How can an antibody bind a surface where greasy side chains lie among lysines and aspartates? Burying hydrocarbon is favorable, but stripping water from a charge is costly unless a partner takes the water's place. This is the problem posed by a largely helical site on the bacterial addiction module toxin RelE. Every structure here is predicted, and every verdict on binding is computed from those structures rather than measured.

Our target: MEFKILLGEPDVSNYWSALDKKYDAGTLAGKEKSLFKKILKASNLLATNPRSKSLSTHEIKVLSNKYGFKVFQSYLENKVPSAGRMFWAYGPDKEQITILAIEPHPDMKTKAYARVKLSKFAASKKKK

Our starting antibody Fv: VH: QITLKESGPTLVKPTQTLTLTCTVSGFDFDFIDVHWIRQPPGKALEWLGVIWFSGKKYYNAAFMSRLTITKDNSKNQVVLTMNNMDPVDTATYYCARPGPLRSYLEYWGQGTLVTVSS VL: DIQMTQSPSSLSASVGDRVTITCKASQDIGYRVAWYQQKPGKAPKLLIYDAKNRGTGVPDRFSGSGYGTDFTFTISSLQPEDIATYFCQQVGGPPRTFGQGTKLEIK

In silico complex, binder last:
Amino acid sequence: MEFKILLGEPDVSNYWSALDKKYDAGTLAGKEKSLFKKILKASNLLATNPRSKSLSTHEIKVLSNKYGFKVFQSYLENKVPSAGRMFWAYGPDKEQITILAIEPHPDMKTKAYARVKLSKFAASKKKK
Amino acid sequence: QITLKESGPTLVKPTQTLTLTCTVSGFDFDFIDVHWIRQPPGKALEWLGVIWFSGKKYYNAAFMSRLTITKDNSKNQVVLTMNNMDPVDTATYYCARPGPLRSYLEYWGQGTLVTVSS
Amino acid sequence: DIQMTQSPSSLSASVGDRVTITCKASQDIGYRVAWYQQKPGKAPKLLIYDAKNRGTGVPDRFSGSGYGTDFTFTISSLQPEDIATYFCQQVGGPPRTFGQGTKLEIK
């Protein structure tokens, strides 16, 4: 089974759109190109196997409690200090995953999740 | 720059197998989903199927008994095979792909007309 | 499978006219519709994604709206270069069904 990856609104969608415009124009280079590839690879792995060992996926209970739904973290790259991470949830509809936040370079001196702000699910009115 | 180009025979006899190749250039091929679409002359676009970056596939039910989509990452190619061709299968065949993490088809090949005739 | 019923099948209008094309999905697809322009002899070109967002470089006269099952595509002031066939597509999940198309001609 494969999940459809959705981008949280407005922040994740806007963030990705900025990189994607450079990709379309052929001007994506350096650290931005590396980051674009990492996000794309991690998102595609998430679509096919959210529990892949390379993602090191786990629930972030404090965010789950704050937002009222299960919030998961996955890494953008192999686990190293300051490895980039993304926060996501299942939904809003079946067989969907929404990326709600991306932290490409987490500040090791910042409190773990205190500064994480999740974007919103894309609107859906799926009927049975 | 990202491009797609369809190649293969332009004339096929009834009952024969059609094989079309989509060559993808530009960004890293391993991250790309590729769709096949056809359009009979003067008619609507028909979605045939997709191969996702993972190698998983989904075929339109109307064609799934005779349709195969495969990919070769070493050549940046996606191959459409359609068995038992019939004159009603005469169409322009397109390969297309979405932008990264998008569902809508942003990049299209120029298309290739395949005529099925005795 | 989700069916996309597009109307009208053809349309003739004058330069400067407002043009409206509709698509109806056989089930709720949220905002997950795209609109394409196809000029004669060319591959389709994306104009509108997620029901209302213009693609890069798409002129402001092109717009879209709708949610659920009923979607509308509008050209606010028709230009001569807008002669084309327009297609909607559901993009929520496979199969990625297209509408039948609307052939737009200038009077």

Numbering runs sequentially along each chain, without an antibody numbering scheme. Binder residues are marked heavy or light, and each trial is compared with the incumbent, the best design so far.

## Trial 1: Heavy 52 and light 92

Problem: Does changing heavy tryptophan 52 to tyrosine and light glycine 92 to tyrosine make the antibody bind better?

Solution: Yes, predicted binding goes up. Light Gly92 has no steady contact, whereas tyrosine offers reach and a hydroxyl, and hydrogen bonds to target Asp93. Heavy Trp52 rests against target Glu2, which the smaller ring only grazes. Elsewhere, heavy Phe27 gains contact with target Lys33, and the heavy Phe31 backbone hydrogen bonds to target Asn44. We cannot divide the credit, and both substitutions carry forward.

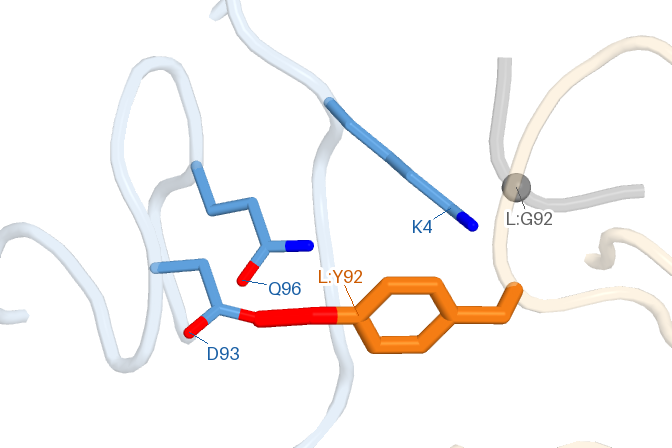
Light glycine 92 to tyrosine, with the old residue gray, the new one orange, and target Lys4, Asp93 and Gln96 blue. In every panel, a dashed line is a polar contact in that particular model; some don't hold up in repeat predictions, and the text doesn't count them.

## Trial 2: Heavy 53 and 101

Problem: Do we gain affinity from heavy phenylalanine 53 to aspartate with heavy leucine 101 to phenylalanine?

Solution: No, predicted affinity falls sharply. In the incumbent, heavy Phe53 lies against target Asn44 and Thr48, and heavy Leu101 against target Trp16, Leu40 and Ser43. The variant cannot be placed reliably on the target. Trading a packed ring for a charge could be costly, but this pair cannot tell us which substitution is responsible. The incumbent stays.

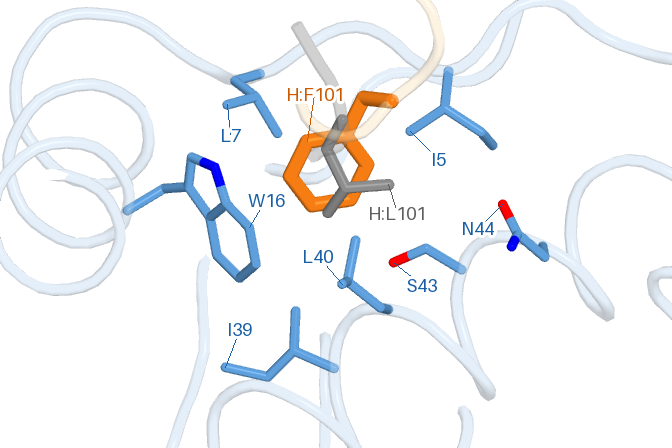
Heavy leucine 101 to phenylalanine, with target Ile5, Leu7, Trp16 and Leu40.

## Trial 3: Heavy 27 and 107

Problem: Does heavy phenylalanine 27 to glutamate, with heavy tyrosine 107 to valine, reduce affinity?

Solution: No, predicted affinity stays about level. Heavy Phe27 touches target Tyr23, Lys33, Phe36 and Lys37; glutamate instead hydrogen bonds to that tyrosine. Valine gives up the hydrogen bond from heavy Tyr107 to target Asp24. The pose shifts, shedding hydrogen bonds to target Glu2 and Asn44 and contact with target Thr48. The contacts do not explain why this costs so little. Neither substitution is kept.

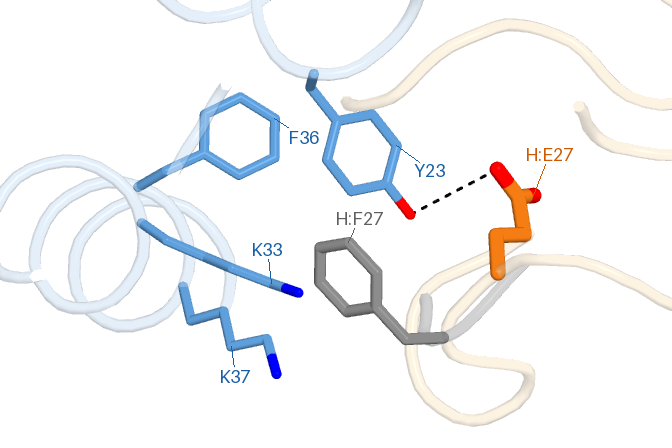
Heavy phenylalanine 27 to glutamate, with target Tyr23, Lys33, Phe36 and Lys37.

## Trial 4: Proline at heavy 101

Problem: Gain, loss or no change from heavy leucine 101 to proline?

Solution: A large predicted loss, so leucine stays. It reaches from CDR-H3 to target Trp16, Leu40 and Ser43, while the proline variant has no dependable pose. Proline curls back onto its own backbone, so it probably withdraws hydrophobic surface from this patch and may also distort the loop.

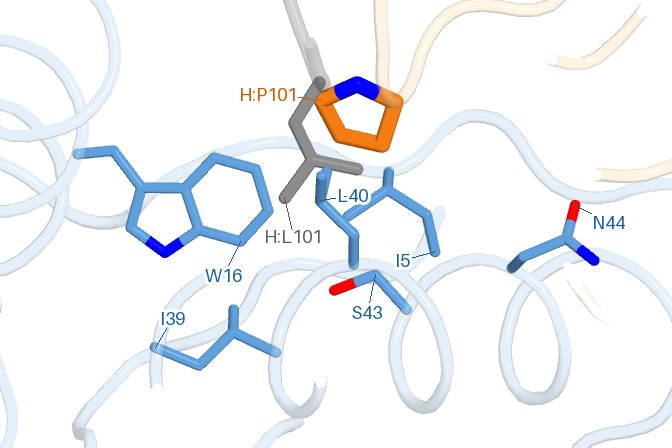
Heavy leucine 101 to proline, with target Trp16, Ile39, Leu40 and Ser43.

## Trial 5: Tyrosine at heavy 101

Problem: What affinity change should we expect from heavy leucine 101 to tyrosine?

Solution: A large predicted decrease, and the incumbent stands. No trustworthy arrangement replaces leucine's contacts with target Trp16, Leu40 and Ser43. One possibility is that tyrosine pushes its hydroxyl into mostly nonpolar surroundings, where it loses water without finding a partner.

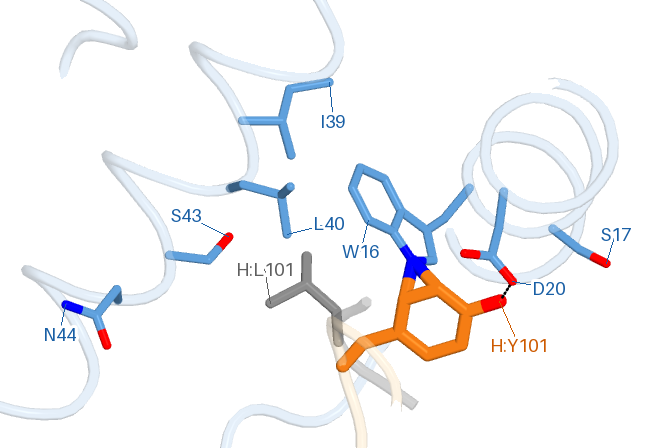
Heavy leucine 101 to tyrosine, with target Trp16, Asp20, Leu40 and Ser43.

## Trial 6: Glutamine at heavy 101

Problem: Does heavy leucine 101 to glutamine improve binding?

Solution: No, predicted binding is far worse, and we keep leucine. The variant's pose is uncertain, so we must reason from chemistry. Glutamine is close to leucine in size but ends in a polar amide, which probably makes a poor neighbor for target Trp16 and Leu40.

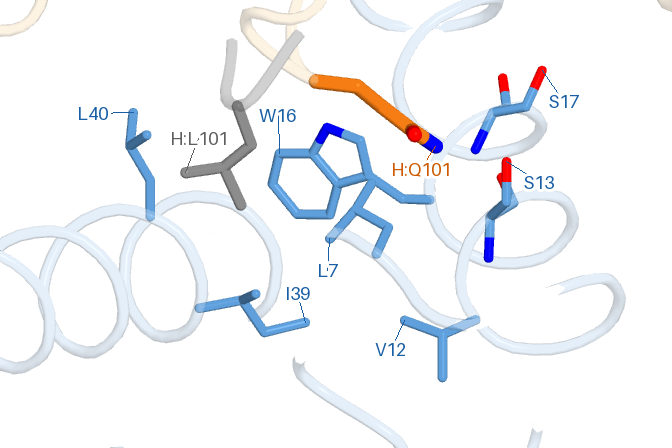
Heavy leucine 101 to glutamine, laid onto the incumbent's pose, with target Leu7, Trp16, Ile39 and Leu40.

## Trial 7: Light 30 and 50

Problem: Is light glycine 30 to valine, with light aspartate 50 to methionine, an affinity-raising pair?

Solution: No, it greatly reduces predicted affinity and is dropped. Light Gly30 only brushes target Ala123, light Asp50 has no consistent partner on the target, and the variant finds no convincing pose. Lost contacts cannot explain this. Branched valine might disturb a loop shape that glycine allows, but neither substitution is tested alone.

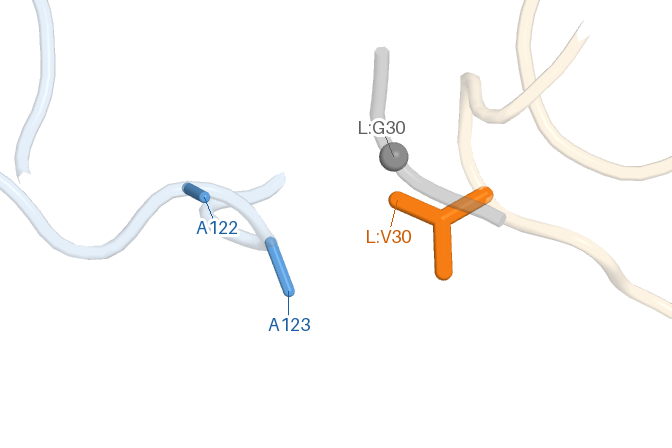
Light glycine 30 to valine, with target Ala122 and Ala123.

## Trial 8: Heavy 101 and 103

Problem: Does heavy leucine 101 to phenylalanine, with heavy serine 103 to glutamate, reduce affinity?

Solution: No, it raises predicted affinity, and both substitutions carry forward. Heavy Phe101 keeps leucine's contacts and extends to target Ile5, Leu7 and Ile39, a hydrophobic group well suited to a nonpolar ring. Heavy Ser103 scarcely reaches target Lys4, whereas glutamate lies against it and forms a salt bridge. The pose shifts: heavy Arg102 gains a salt bridge to target Asp24, while hydrogen bonds to target Glu2, Trp16 and Asp93 disappear.

Recall that the same phenylalanine appears in trial 2. Its companion evidently matters, though we cannot say whether aspartate harms there, glutamate helps here, or both.

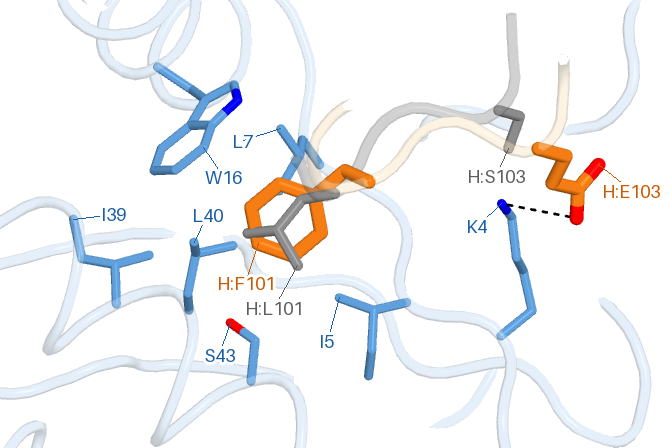
Heavy leucine 101 to phenylalanine and heavy serine 103 to glutamate, with target Lys4, Ile5, Leu7, Trp16, Ile39 and Leu40.

## Trial 9: Heavy 105 and light 30

Problem: Gain, loss or no change from heavy leucine 105 to phenylalanine with light glycine 30 to serine?

Solution: A large computed loss, and neither is kept. Neither original residue steadily touches the target, and the variant's placement is unreliable, so contacts offer no explanation. Replacing light Gly30 again accompanies a steep fall, hinting at a structural role, but each time a second substitution clouds the inference.

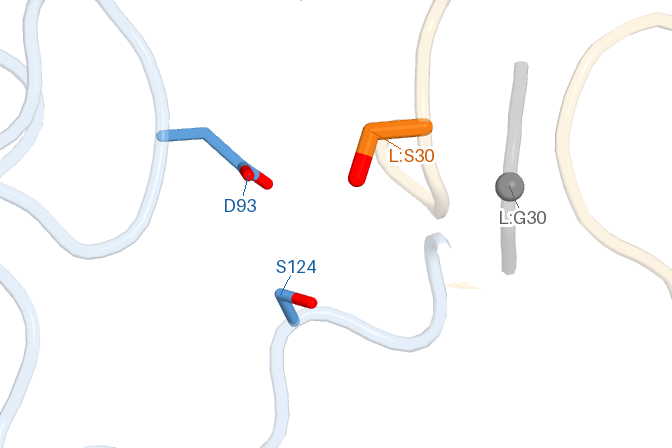
Light glycine 30 to serine, with target Asp93 and Ser124.

## Trial 10: Heavy 29 and 98

Problem: What is the expected affinity change for heavy phenylalanine 29 to leucine with heavy proline 98 to alanine?

Solution: A predicted decrease, so the incumbent remains. Neither position holds a target contact before or after. Yet the pose moves: heavy Phe27 leaves target Lys33 and Phe36, heavy Ile2 leaves target Tyr23, and light Arg96 approaches the similarly charged target Lys4. The heavy Pro100 backbone does regain a hydrogen bond to target Trp16. One or both original residues may support the binding loops from behind.

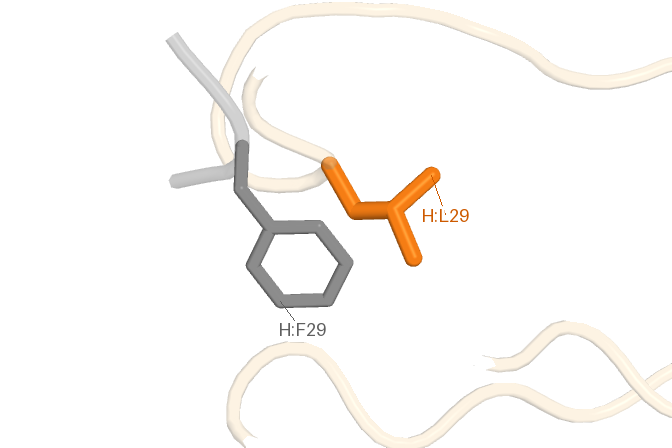
Heavy phenylalanine 29 to leucine, with no target residue near enough to draw.

## Trial 11: Phenylalanine at heavy 100

Problem: Does heavy proline 100 to phenylalanine make the antibody bind better?

Solution: Yes, predicted binding improves, giving a new incumbent. Both residues touch target Trp16, Tyr23, Phe36 and Leu40, but the larger ring probably fills this aromatic patch more fully. Removing proline may also relax the loop. Heavy Ser54 recovers its hydrogen bond to target Glu2, while heavy Phe31 loses its backbone bond to target Asn44 and heavy Arg102 its salt bridge to target Asp24.

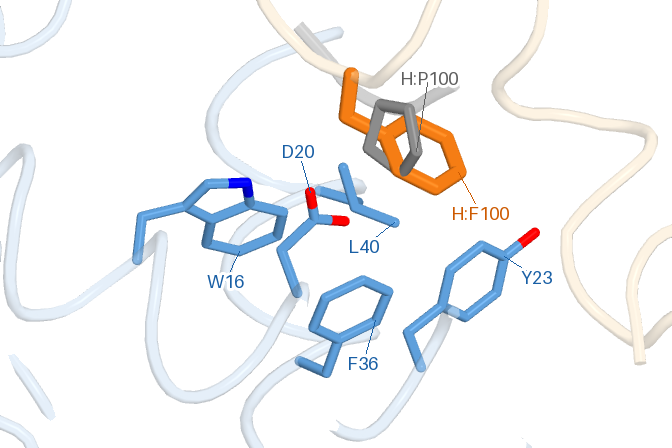
Heavy proline 100 to phenylalanine, with target Trp16, Tyr23, Phe36 and Leu40.

## Trial 12: Heavy 31 and 56

Problem: Do we gain affinity from heavy phenylalanine 31 to leucine with heavy lysine 56 to arginine?

Solution: No, modelled affinity drops steeply, and both are discarded. Leucine retains the ring's contacts with target Leu40 and Lys41 and adds target Lys37. Arginine turns a glancing contact with target Glu2 into a salt bridge. However, heavy Ser54 loses its bond to that glutamate, and heavy Phe53 leaves target Thr48. These exchanges hardly explain so large a fall, but they show that a new salt bridge guarantees nothing.

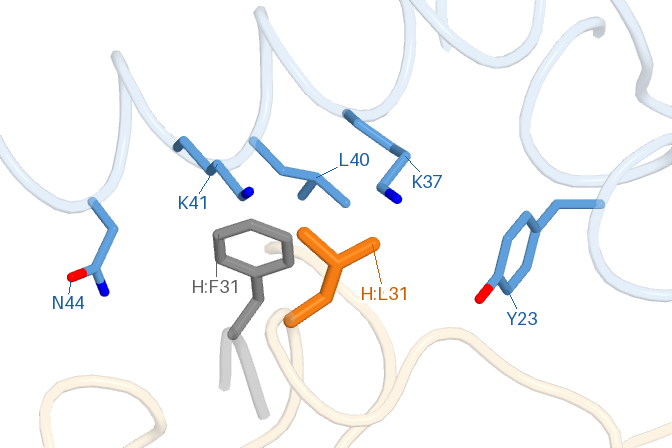
Heavy phenylalanine 31 to leucine, with target Tyr23, Lys37, Leu40 and Lys41.

## Trial 13: Heavy 31 and light 31

Problem: Does heavy phenylalanine 31 to leucine, with light tyrosine 31 to asparagine, reduce affinity?

Solution: Yes, predicted affinity falls greatly, and the incumbent holds. Leucine touches target Leu40 and Lys41 just as phenylalanine does, and light position 31 has no lasting contact in either form. The contacts leave this unexplained, although leucine may cover the same neighbors less completely.

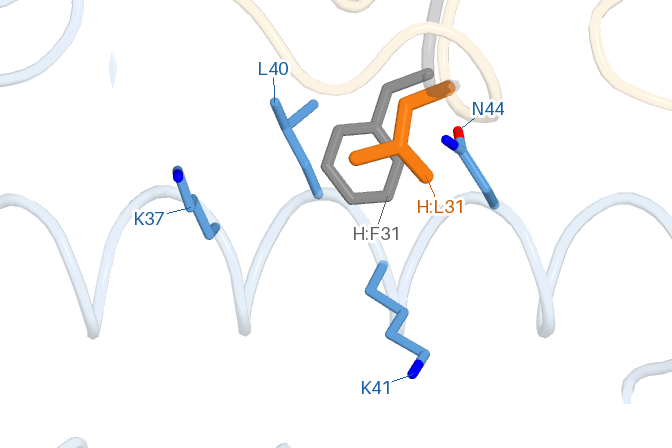
Heavy phenylalanine 31 to leucine, with target Lys37, Leu40, Lys41 and Asn44.

## Trial 14: Heavy 31 and 53

Problem: Gain, loss or no change from heavy phenylalanine 31 to leucine with heavy phenylalanine 53 to isoleucine?

Solution: A predicted loss, so neither carries forward. As the pose shifts, heavy position 31 trades target Lys41 for Tyr23, Phe36 and Lys37, and heavy position 53 trades target Thr48 for Lys41. Heavy Asp28 gains salt bridges to target Lys33 and Lys37, but heavy Ile2, Phe27 and Ser54 lose contacts. Heavy Leu31 is common to three losses, which casts suspicion on it without isolating it.

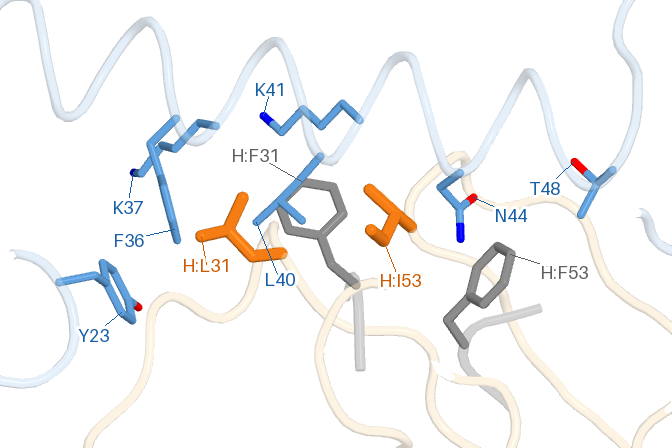
Heavy phenylalanine 31 to leucine and heavy phenylalanine 53 to isoleucine, with target Tyr23, Phe36, Leu40, Lys41, Asn44 and Thr48.

## Trial 15: Heavy 54

Problem: What affinity change should we expect from heavy serine 54 to aspartate?

Solution: A computed decrease, so serine stays. Serine hydrogen bonds to target Glu2, whereas aspartate sets a negative charge beside that carboxylate. Exchanging a hydrogen bond for repulsion is the likely cost.

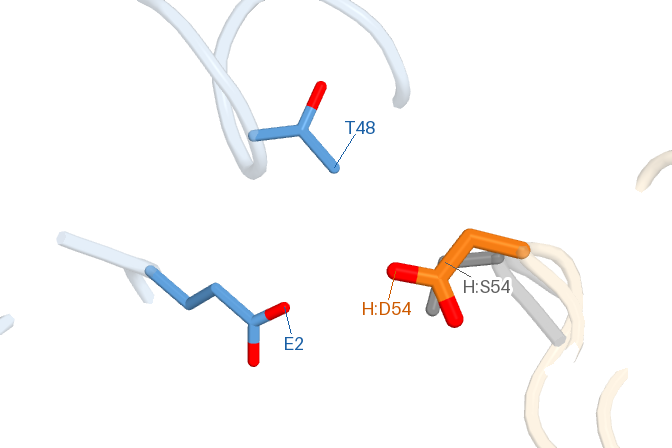
Heavy serine 54 to aspartate, with target Glu2 and Thr48.

## Trial 16: Tyrosine at heavy 100

Problem: Does heavy phenylalanine 100 to tyrosine strengthen binding?

Solution: No, it is predicted to bind worse, and phenylalanine stays. Tyrosine still meets target Trp16, Phe36 and Leu40 but loses target Tyr23. The only addition is a hydroxyl, which may be costly to bury or may nudge the ring out of position.

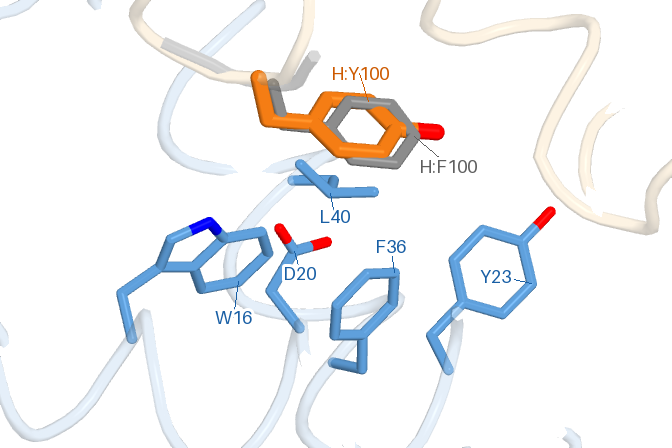
Heavy phenylalanine 100 to tyrosine, with target Trp16, Tyr23, Phe36 and Leu40.

## Trial 17: Heavy 56

Problem: Is heavy lysine 56 to threonine a gain-of-affinity substitution?

Solution: No, predicted affinity is essentially unchanged, and the incumbent remains. Both side chains merely skim target Glu2, so lysine's charge probably contributes little here.

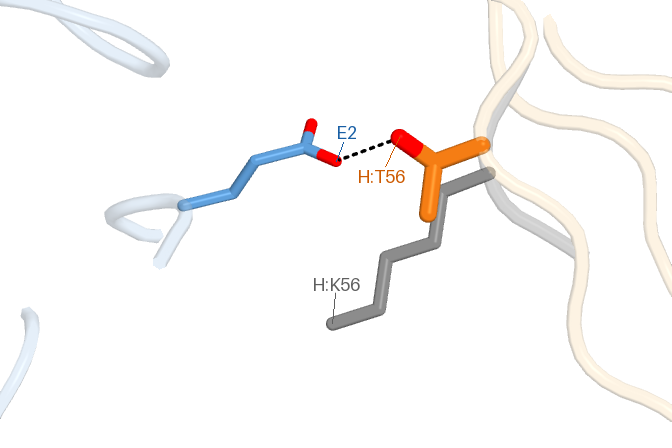
Heavy lysine 56 to threonine, with target Glu2.

## What RelE asks of a binder

The best design comes from trial 11 and is predicted to bind far better than the start. It carries heavy tryptophan 52 to tyrosine, heavy proline 100 to phenylalanine, heavy leucine 101 to phenylalanine, heavy serine 103 to glutamate and light glycine 92 to tyrosine.

Its sequence: VH: QITLKESGPTLVKPTQTLTLTCTVSGFDFDFIDVHWIRQPPGKALEWLGVIYFSGKKYYNAAFMSRLTITKDNSKNQVVLTMNNMDPVDTATYYCARPGFFREYLEYWGQGTLVTVSS VL: DIQMTQSPSSLSASVGDRVTITCKASQDIGYRVAWYQQKPGKAPKLLIYDAKNRGTGVPDRFSGSGYGTDFTFTISSLQPEDIATYFCQQVYGPPRTFGQGTKLEIK

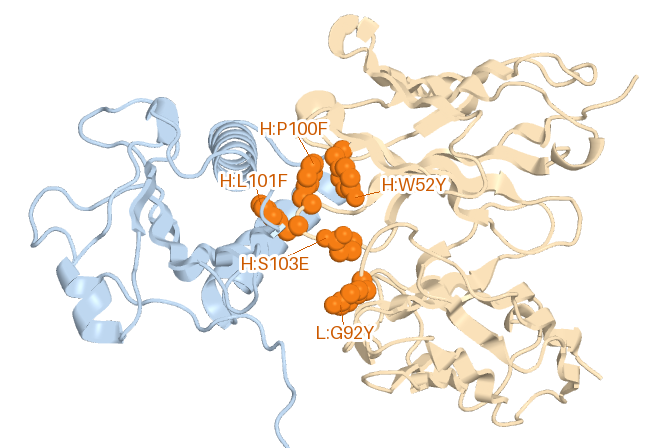
The whole final complex, with the target pale blue, the binder pale orange and side chains that differ from the start as orange spheres.

The predictions favor nonpolar rings at the center: heavy Phe100 against target Trp16, Tyr23, Phe36 and Leu40, and heavy Phe101 extending to target Ile5 and Leu7. The latter is favored in company with heavy Glu103, an acid that pairs with target Lys4. Around this core, they favor a neutral hydrogen bond donor at heavy 54 for target Glu2. On the weaker evidence of paired substitutions, they also favor keeping the rings of heavy Phe31 and Phe53.

Heavy positions 27, 56 and 107 tolerate the changes tried. The predictions disfavor tyrosine at heavy 100 or 101, glutamine or proline at heavy 101, and an acid at heavy 54. They also suggest caution with light Gly30 and Asp50 and heavy Phe29, Pro98 and Leu105, where paired substitutions lower predicted binding despite little or no contact with the target.